The target is a bacterial 2-dehydro-3-deoxygluconokinase.

Target sequence: MEAIAAARAANVTVSIDLNYRAKLWSTEEAYRWMHQFVQQAQVLITTEEDANKVLRIAETDYALVARRLAETYPNLQVVAITLRENPLVWLNKWTAIAYASGKLYQTRTYEVEIVDRLGAGDAFAAGLIHGLLENDVQKGLDWGVAISALKHSIPGDFAWVTATEVEGLLSSPQLRISR

Starting minibinder: SREVDFELRLDDEVIRERFEVDDDDDDDEVLVSTAEFEDPDSGLVITLLFRLYVNKKGKEILNINVSFN

The predicted pose of the binder on its target:
Amino acid sequence: MEAIAAARAANVTVSIDLNYRAKLWSTEEAYRWMHQFVQQAQVLITTEEDANKVLRIAETDYALVARRLAETYPNLQVVAITLRENPLVWLNKWTAIAYASGKLYQTRTYEVEIVDRLGAGDAFAAGLIHGLLENDVQKGLDWGVAISALKHSIPGDFAWVTATEVEGLLSSPQLRISR
Amino acid sequence: SREVDFELRLDDEVIRERFEVDDDDDDDEVLVSTAEFEDPDSGLVITLLFRLYVNKKGKEILNINVSFN
């Protein structure tokens, strides 16, 4: 808590990325802590599942979840929700939305094969924050999803995703990412 | 309003001093630190991964990855 308070006193924007996969933590215990953290943040990055389980958002529509979070925590300037669908066992659809200043932002949906890797959230956050540093929510959303999709496809080999690679993906009509 | 007492553990010598030197195509610096909180009531641990992003205009965003183990 002291680190967050120091950042706020220095006028530093705080982004919180919720990662709840605990088998030991109850959602009530996680909520108590996360509720306090989110009240101190301006950016929240989460999933629809974690928003429901931990932050107790009862909505099932992803846009409504994001809007509800922004209404519940008026300190939030940007709410980003990553979206993963598994219509088939070997097929993942990966995308995200962002809600900022009363506007909903959407981006491309990528089809990603053979993905069950943690760490994609870190890639998304890095891309999103890069865009937010330029005050460009749409760019942050586009880059975050693209970087995360690339990270899903080949772990390790994409440790150095460059701006050129991201731009190549964004300018390509190809929406399927496989090895 | 109430502060919660935690036993704060730093897992290493923080890499706050380490930043990218290549400044020609990249405008962001990322400083990384970690901390663990132990909830005194449950003994369960919260892991915090801090990343401070700074662009060349000096704008800063502190990202905190909060993990419930």

All structures and effects on binding described here are computed predictions, not laboratory measurements.

## Variant 1: L62V

After L62V, how well is the starting binder predicted to bind?

Result: Probably about as well as before. The mutation shortens a hydrophobic side chain on the binder's fifth strand, but neither version has a reliable placement on the target. The starting design remains the template, the best design so far, on which each new variant is built.

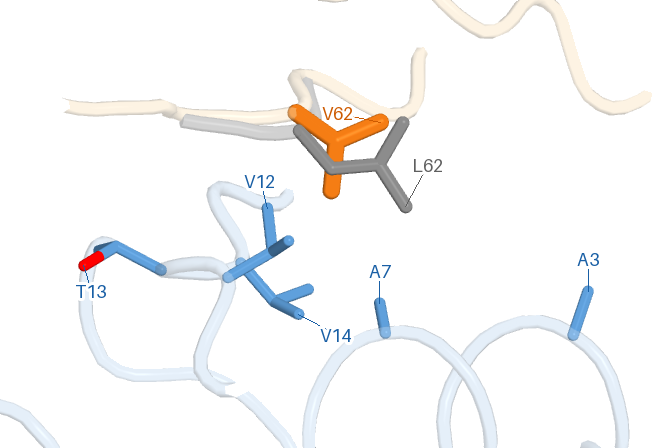
L62V near target V12, T13 and V14, with the old side chain gray, the new one orange and target residues blue. The close-ups each come from a single predicted structure, whose polar contacts are dashed; the text goes by what most predictions agree on, which may be fewer bonds.

## Variant 2: K59R/L62V

Should we expect K59R/L62V to change binding?

Result: No, predicted binding stays about the same. Adding an exchange of positive side chains on the same strand still leaves the pose uncertain, and neither mutation is kept.

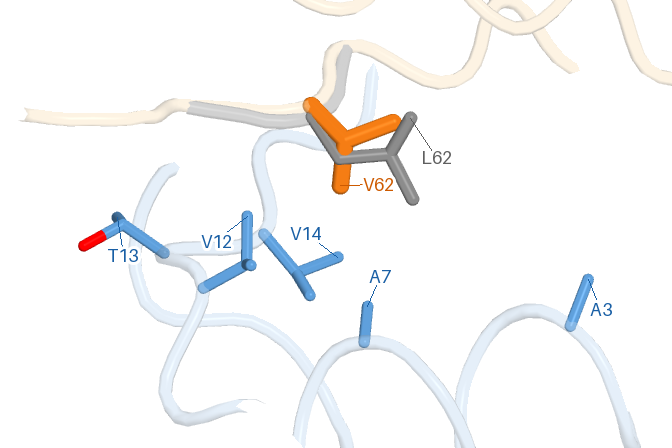
L62V beside target A3, A7, V12, T13 and V14.

## Variant 3: F6M/V66A

Does F6M/V66A improve the modelled fit to the target?

Result: No, predicted binding is essentially unchanged. Contacts do emerge: binder A66, on strand 5, forms backbone hydrogen bonds with target D17 and N19 and rests against target F37. Binder M6, on strand 1, finds no consistent partner. The new contacts bring no clear advantage, so the template stands.

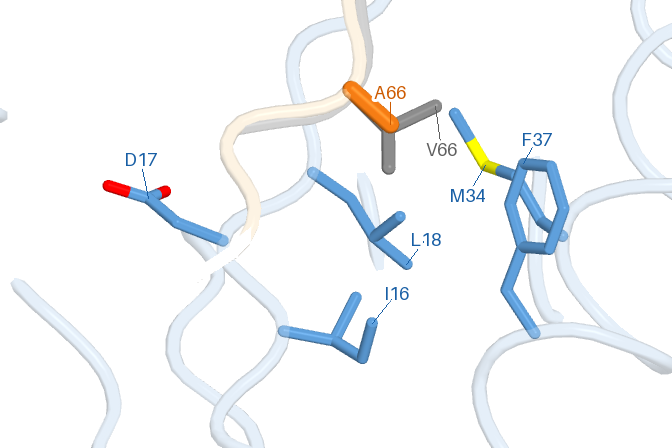
V66A among target I16, D17, L18, M34 and F37.

## Variant 4: L62N/F68Q

Does L62N/F68Q compromise predicted recognition of the target?

Result: Yes, predicted recognition worsens, and the pair is dropped. Two hydrophobic side chains on strand 5 become polar amides. This may remove surface suited to burial, but with no dependable pose before or after, contacts cannot explain the decline.

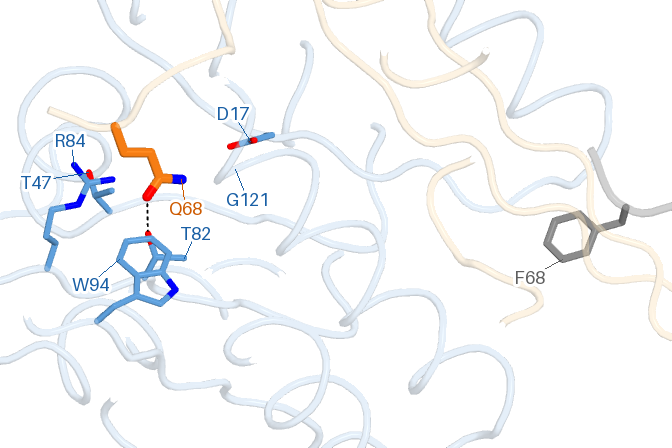
F68Q near target D17, T82, R84 and W94, with the old binder overlaid on the new pose.

## Variant 5: N65L

Should N65L be considered a downgrade from the template?

Result: No, the prediction makes it a lateral move. Replacing an amide with a hydrophobic side chain here on strand 5 leaves the placement unresolved, and the mutation is set aside.

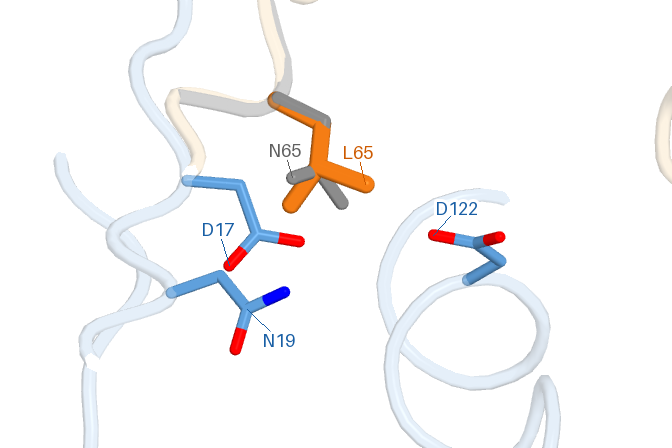
N65L with target D17, N19 and D122.

## Variant 6: D5F

How well is the binder expected to bind after D5F?

Result: Probably far better than before. Where the template has no settled pose, the new phenylalanine on strand 1 lies against target A7 and R8. An aromatic ring can cover alanine and the hydrocarbon stem of arginine, so trading a small charged group for a large nonpolar one plausibly helps the binder settle. This variant becomes the template.

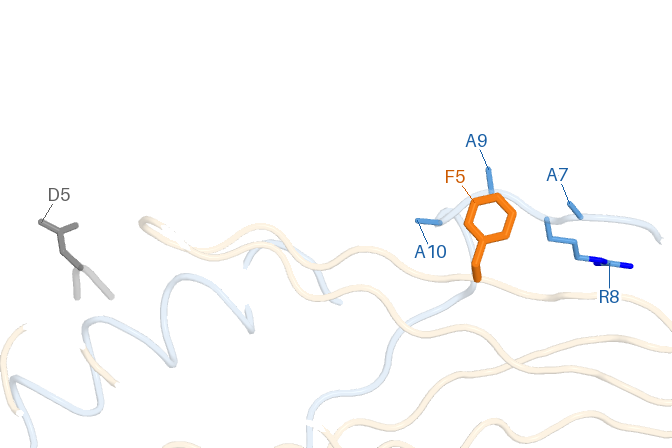
D5F beside target A7, R8, A9 and A10, with the old binder superimposed on the new pose.

## Variant 7: E3W/L8Q

Should we expect E3W/L8Q to leave binding intact or change it?

Result: Change it, much for the worse in the prediction. On strand 1, binder L8 sits against target F37 and Q40, whereas Q8 holds no steady contact. Binder position 3 merely goes from grazing target A6 to grazing W160.

The pose shifts, and despite new contacts elsewhere, binder F6, R9 and L10 lose their hold on target V14, Q40 and W33, respectively. A polar amide probably suits the aromatic patch poorly, although either mutation could be responsible. Both are discarded.

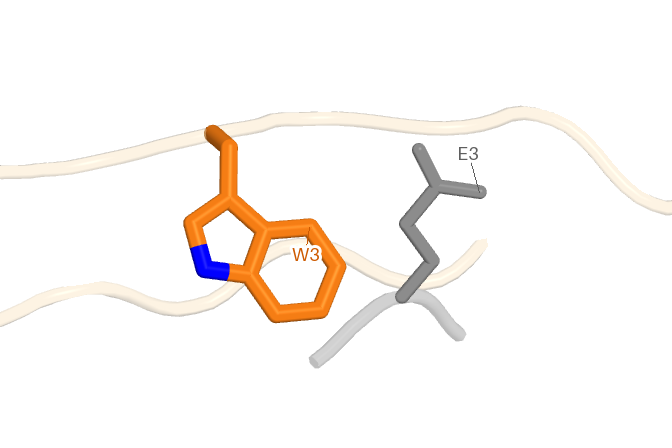
E3W with the old binder overlaid on the new pose and no target residue near enough to draw.

## Variant 8: K59R

Does K59R improve modelled complementarity at the interface?

Result: No, predicted binding hardly moves. Lysine and arginine both hydrogen-bond to target N135 and the backbone of target L133. Either positive side chain appears able to do this job, and the template retains lysine.

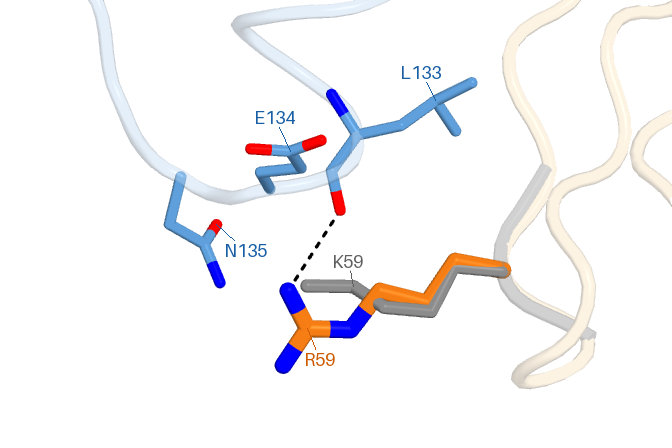
K59R next to target L133, E134 and N135.

## Variant 9: N55S/L62V

Does N55S/L62V compromise predicted recognition?

Result: No, predicted recognition improves. On strand 4, binder S55 keeps the asparagine's contact with target L133 but loses its hydrogen bond to that backbone. Binder V62 preserves the leucine's backbone bonds with target T13 and S15 and adds packing against V12 and V14.

Along strand 5, binder E60 gains backbone pairing with target T13, N63 contacts target S15, and V66 contacts target I16, while K59 and N65 lose hydrogen bonds to target N135 and D17. Valine favors strands and may tighten this pairing. However, L62V alone was tested only on the unsettled starting design, where it made little difference, so credit belongs to the pair. Both enter the template.

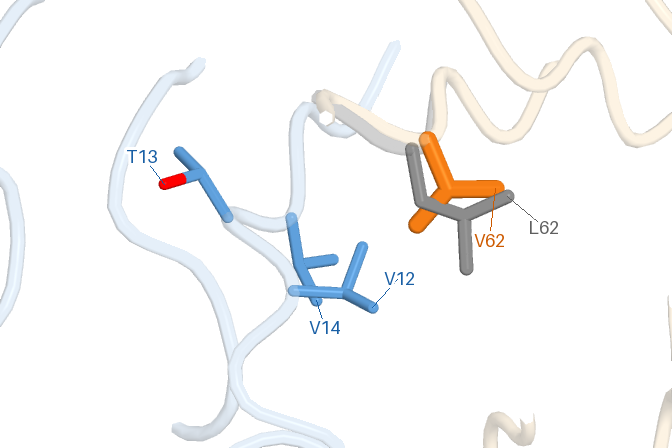
L62V alongside target V12, T13 and V14.

## Variant 10: L10I/N69E

Is L10I/N69E predicted to be a downgrade from the template?

Result: No, it is essentially a sideways step and is not adopted. Binder I10 covers target W33 and F37 as leucine does. At the binder's last position, glutamate retains the backbone bonds with target K23 and L24, which need no particular side chain.

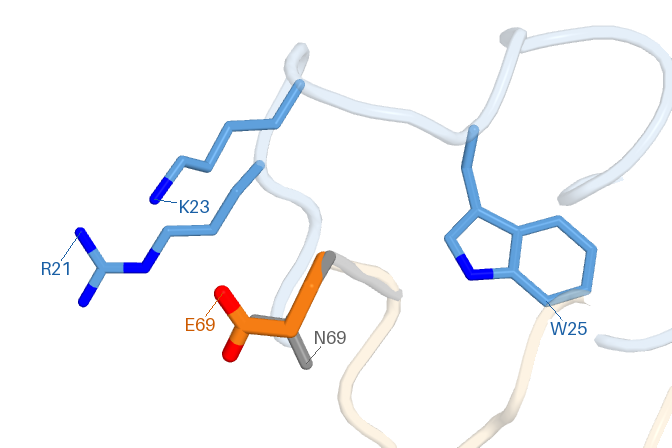
N69E near target R21, K23 and W25.

## Variant 11: E60M

After E60M, how well is this binder predicted to bind?

Result: Probably less well than before. Methionine keeps the backbone pairing with target T13 and adds contact with N11 and V12. Elsewhere, binder L10 reaches target Q36 and K59 regains its bond to target N135, while N69 loses its backbone bond with target K23. These contacts do not readily explain the decline. Glutamate may suit the edge of the interface better, and it stays.

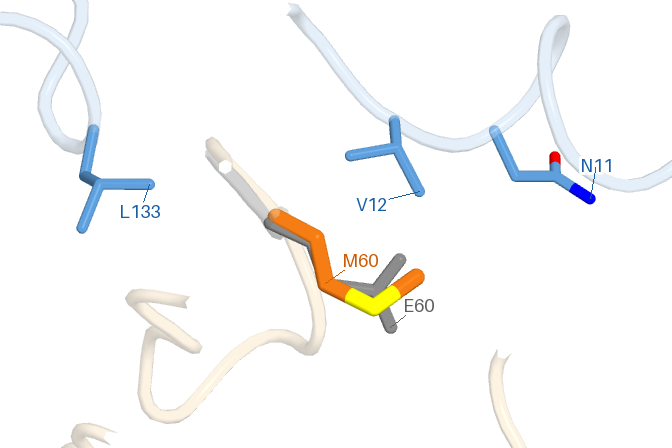
E60M with target N11, V12 and L133.

## Variant 12: F5M/F6I

Should we expect F5M/F6I to preserve binding or alter it?

Result: Alter it, for the better according to the prediction. In the current template, binder F5 only brushes target V12, and M5 similarly brushes A9. Binder position 6 moves from target V14 to V12, against which binder E60 now also rests. Binder N69 loses its backbone bond with target K23.

Slimmer hydrophobic side chains may fit this end of the interface better than two rings, though their contributions cannot be separated. The pair is carried forward.

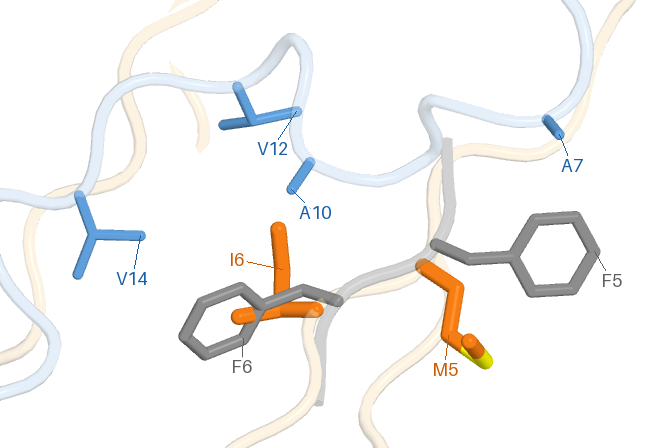
F5M/F6I near target A7, A10, V12 and V14.

## Variant 13: L44I/L48V

Does L44I/L48V improve the modelled fit?

Result: No, predicted binding worsens sharply. Both mutations lie on strand 4. Binder L44 touches target L24 and W25, whereas I44 touches W25 and E29. Binder V48 still meets target F37, as leucine does.

Despite some gains elsewhere, binder D39 and I46 lose contact with target W25, and P40 with target W33. Branching closer to the backbone may disturb the fit around these tryptophans, though neither mutation is tested alone. Both leucines stay.

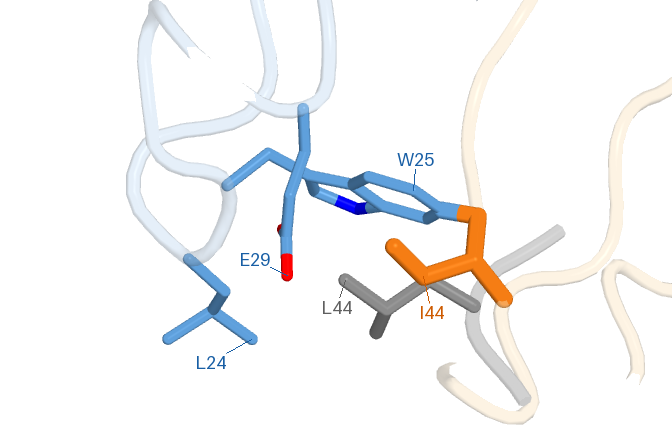
L44I beside target L24, W25 and E29.

## Variant 14: R9W

Does R9W compromise predicted recognition of the target?

Result: No, predicted recognition is about the same. Binder position 9 bonds to target Q40 through its backbone, which probably explains why such a different side chain is tolerated. Neighboring L8 loses contact with target Q40, and the template is unchanged.

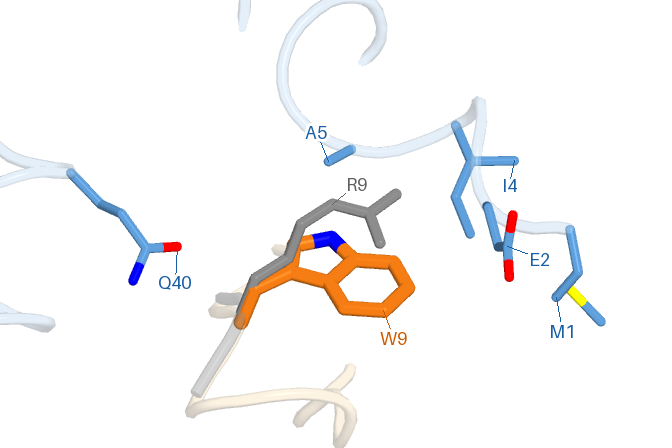
R9W with target M1, E2, I4, A5 and Q40.

## Variant 15: K59Q/N69Y

Should K59Q/N69Y count as a predicted downgrade?

Result: No, it is roughly level with the template. Binder K59 leans on target L133, while Q59 only skims L133 and N135. Binder Y69 keeps the backbone bonds with target L24 and W25 and adds contact with R21. The changes may offset each other or both matter little, and neither is kept.

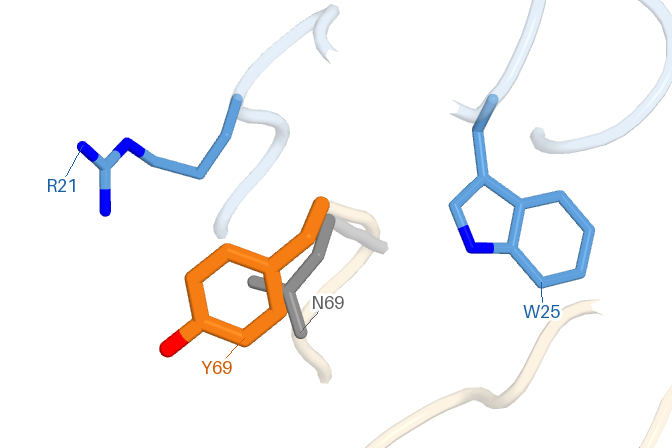
N69Y next to target R21 and W25.

## Variant 16: M5A/Y53F

How well should we expect the binder to bind after M5A/Y53F?

Result: Probably far less well than before. In the template, binder M5 grazes target A9, and Y53 on strand 4 lies against target A126 and I129. The variant has no trustworthy pose. Losing nonpolar bulk at position 5 or the hydroxyl at 53 could matter, but the earlier contacts do not show which. Both mutations are dropped.

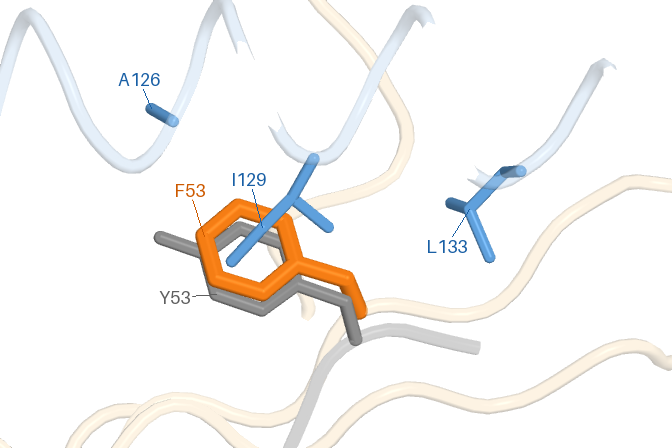
Y53F near target A126, I129 and L133.

## What the predictions favor

The best design is variant 12, which carries D5M/F6I/N55S/L62V relative to the start. It has a confidently modelled interface and is predicted to bind far better.

Final sequence: SREVMIELRLDDEVIRERFEVDDDDDDDEVLVSTAEFEDPDSGLVITLLFRLYVSKKGKEIVNINVSFN

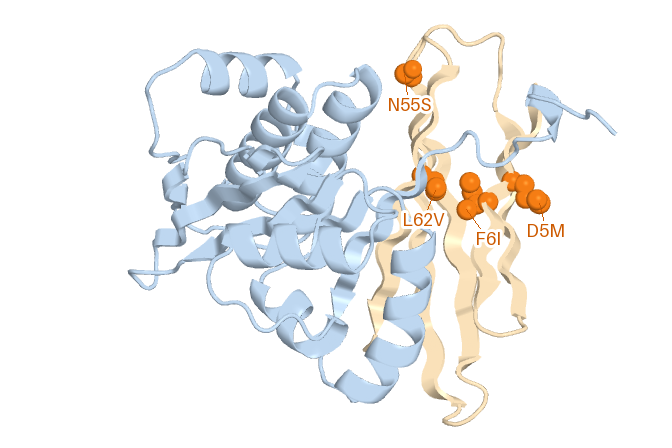
The final complex, with the target pale blue, the binder pale orange and side chains that differ from the start as orange spheres.

The predictions favor a binder that pairs its fifth strand with the target's backbone from T13 to R21, through binder E60, V62, I64, V66 and F68. Hydrophobic side chains accompany this pairing: binder I6 and V62 meet target V12, while F68 nestles among target L18, Y20, W25, A30, W33 and M34.

Binder L8, L10, L44, I46 and L48 supply nonpolar cover for target W25, W33 and F37, and binder Y53 and I61 lie against the target helix bearing I129. Charge complements this packing, with binder D11, D39 and D41 forming salt bridges to target R32, and binder R51 to target D122.

A sizable nonpolar residue appears useful at binder position 5, while positions 9, 59 and 69 tolerate the substitutions tried. The predictions argue against E60M and against the pairs E3W/L8Q, L62N/F68Q, L44I/L48V and M5A/Y53F, without singling out a culprit in any pair. They favor preserving the strand pairing and the close hydrophobic fit around the target's aromatic residues.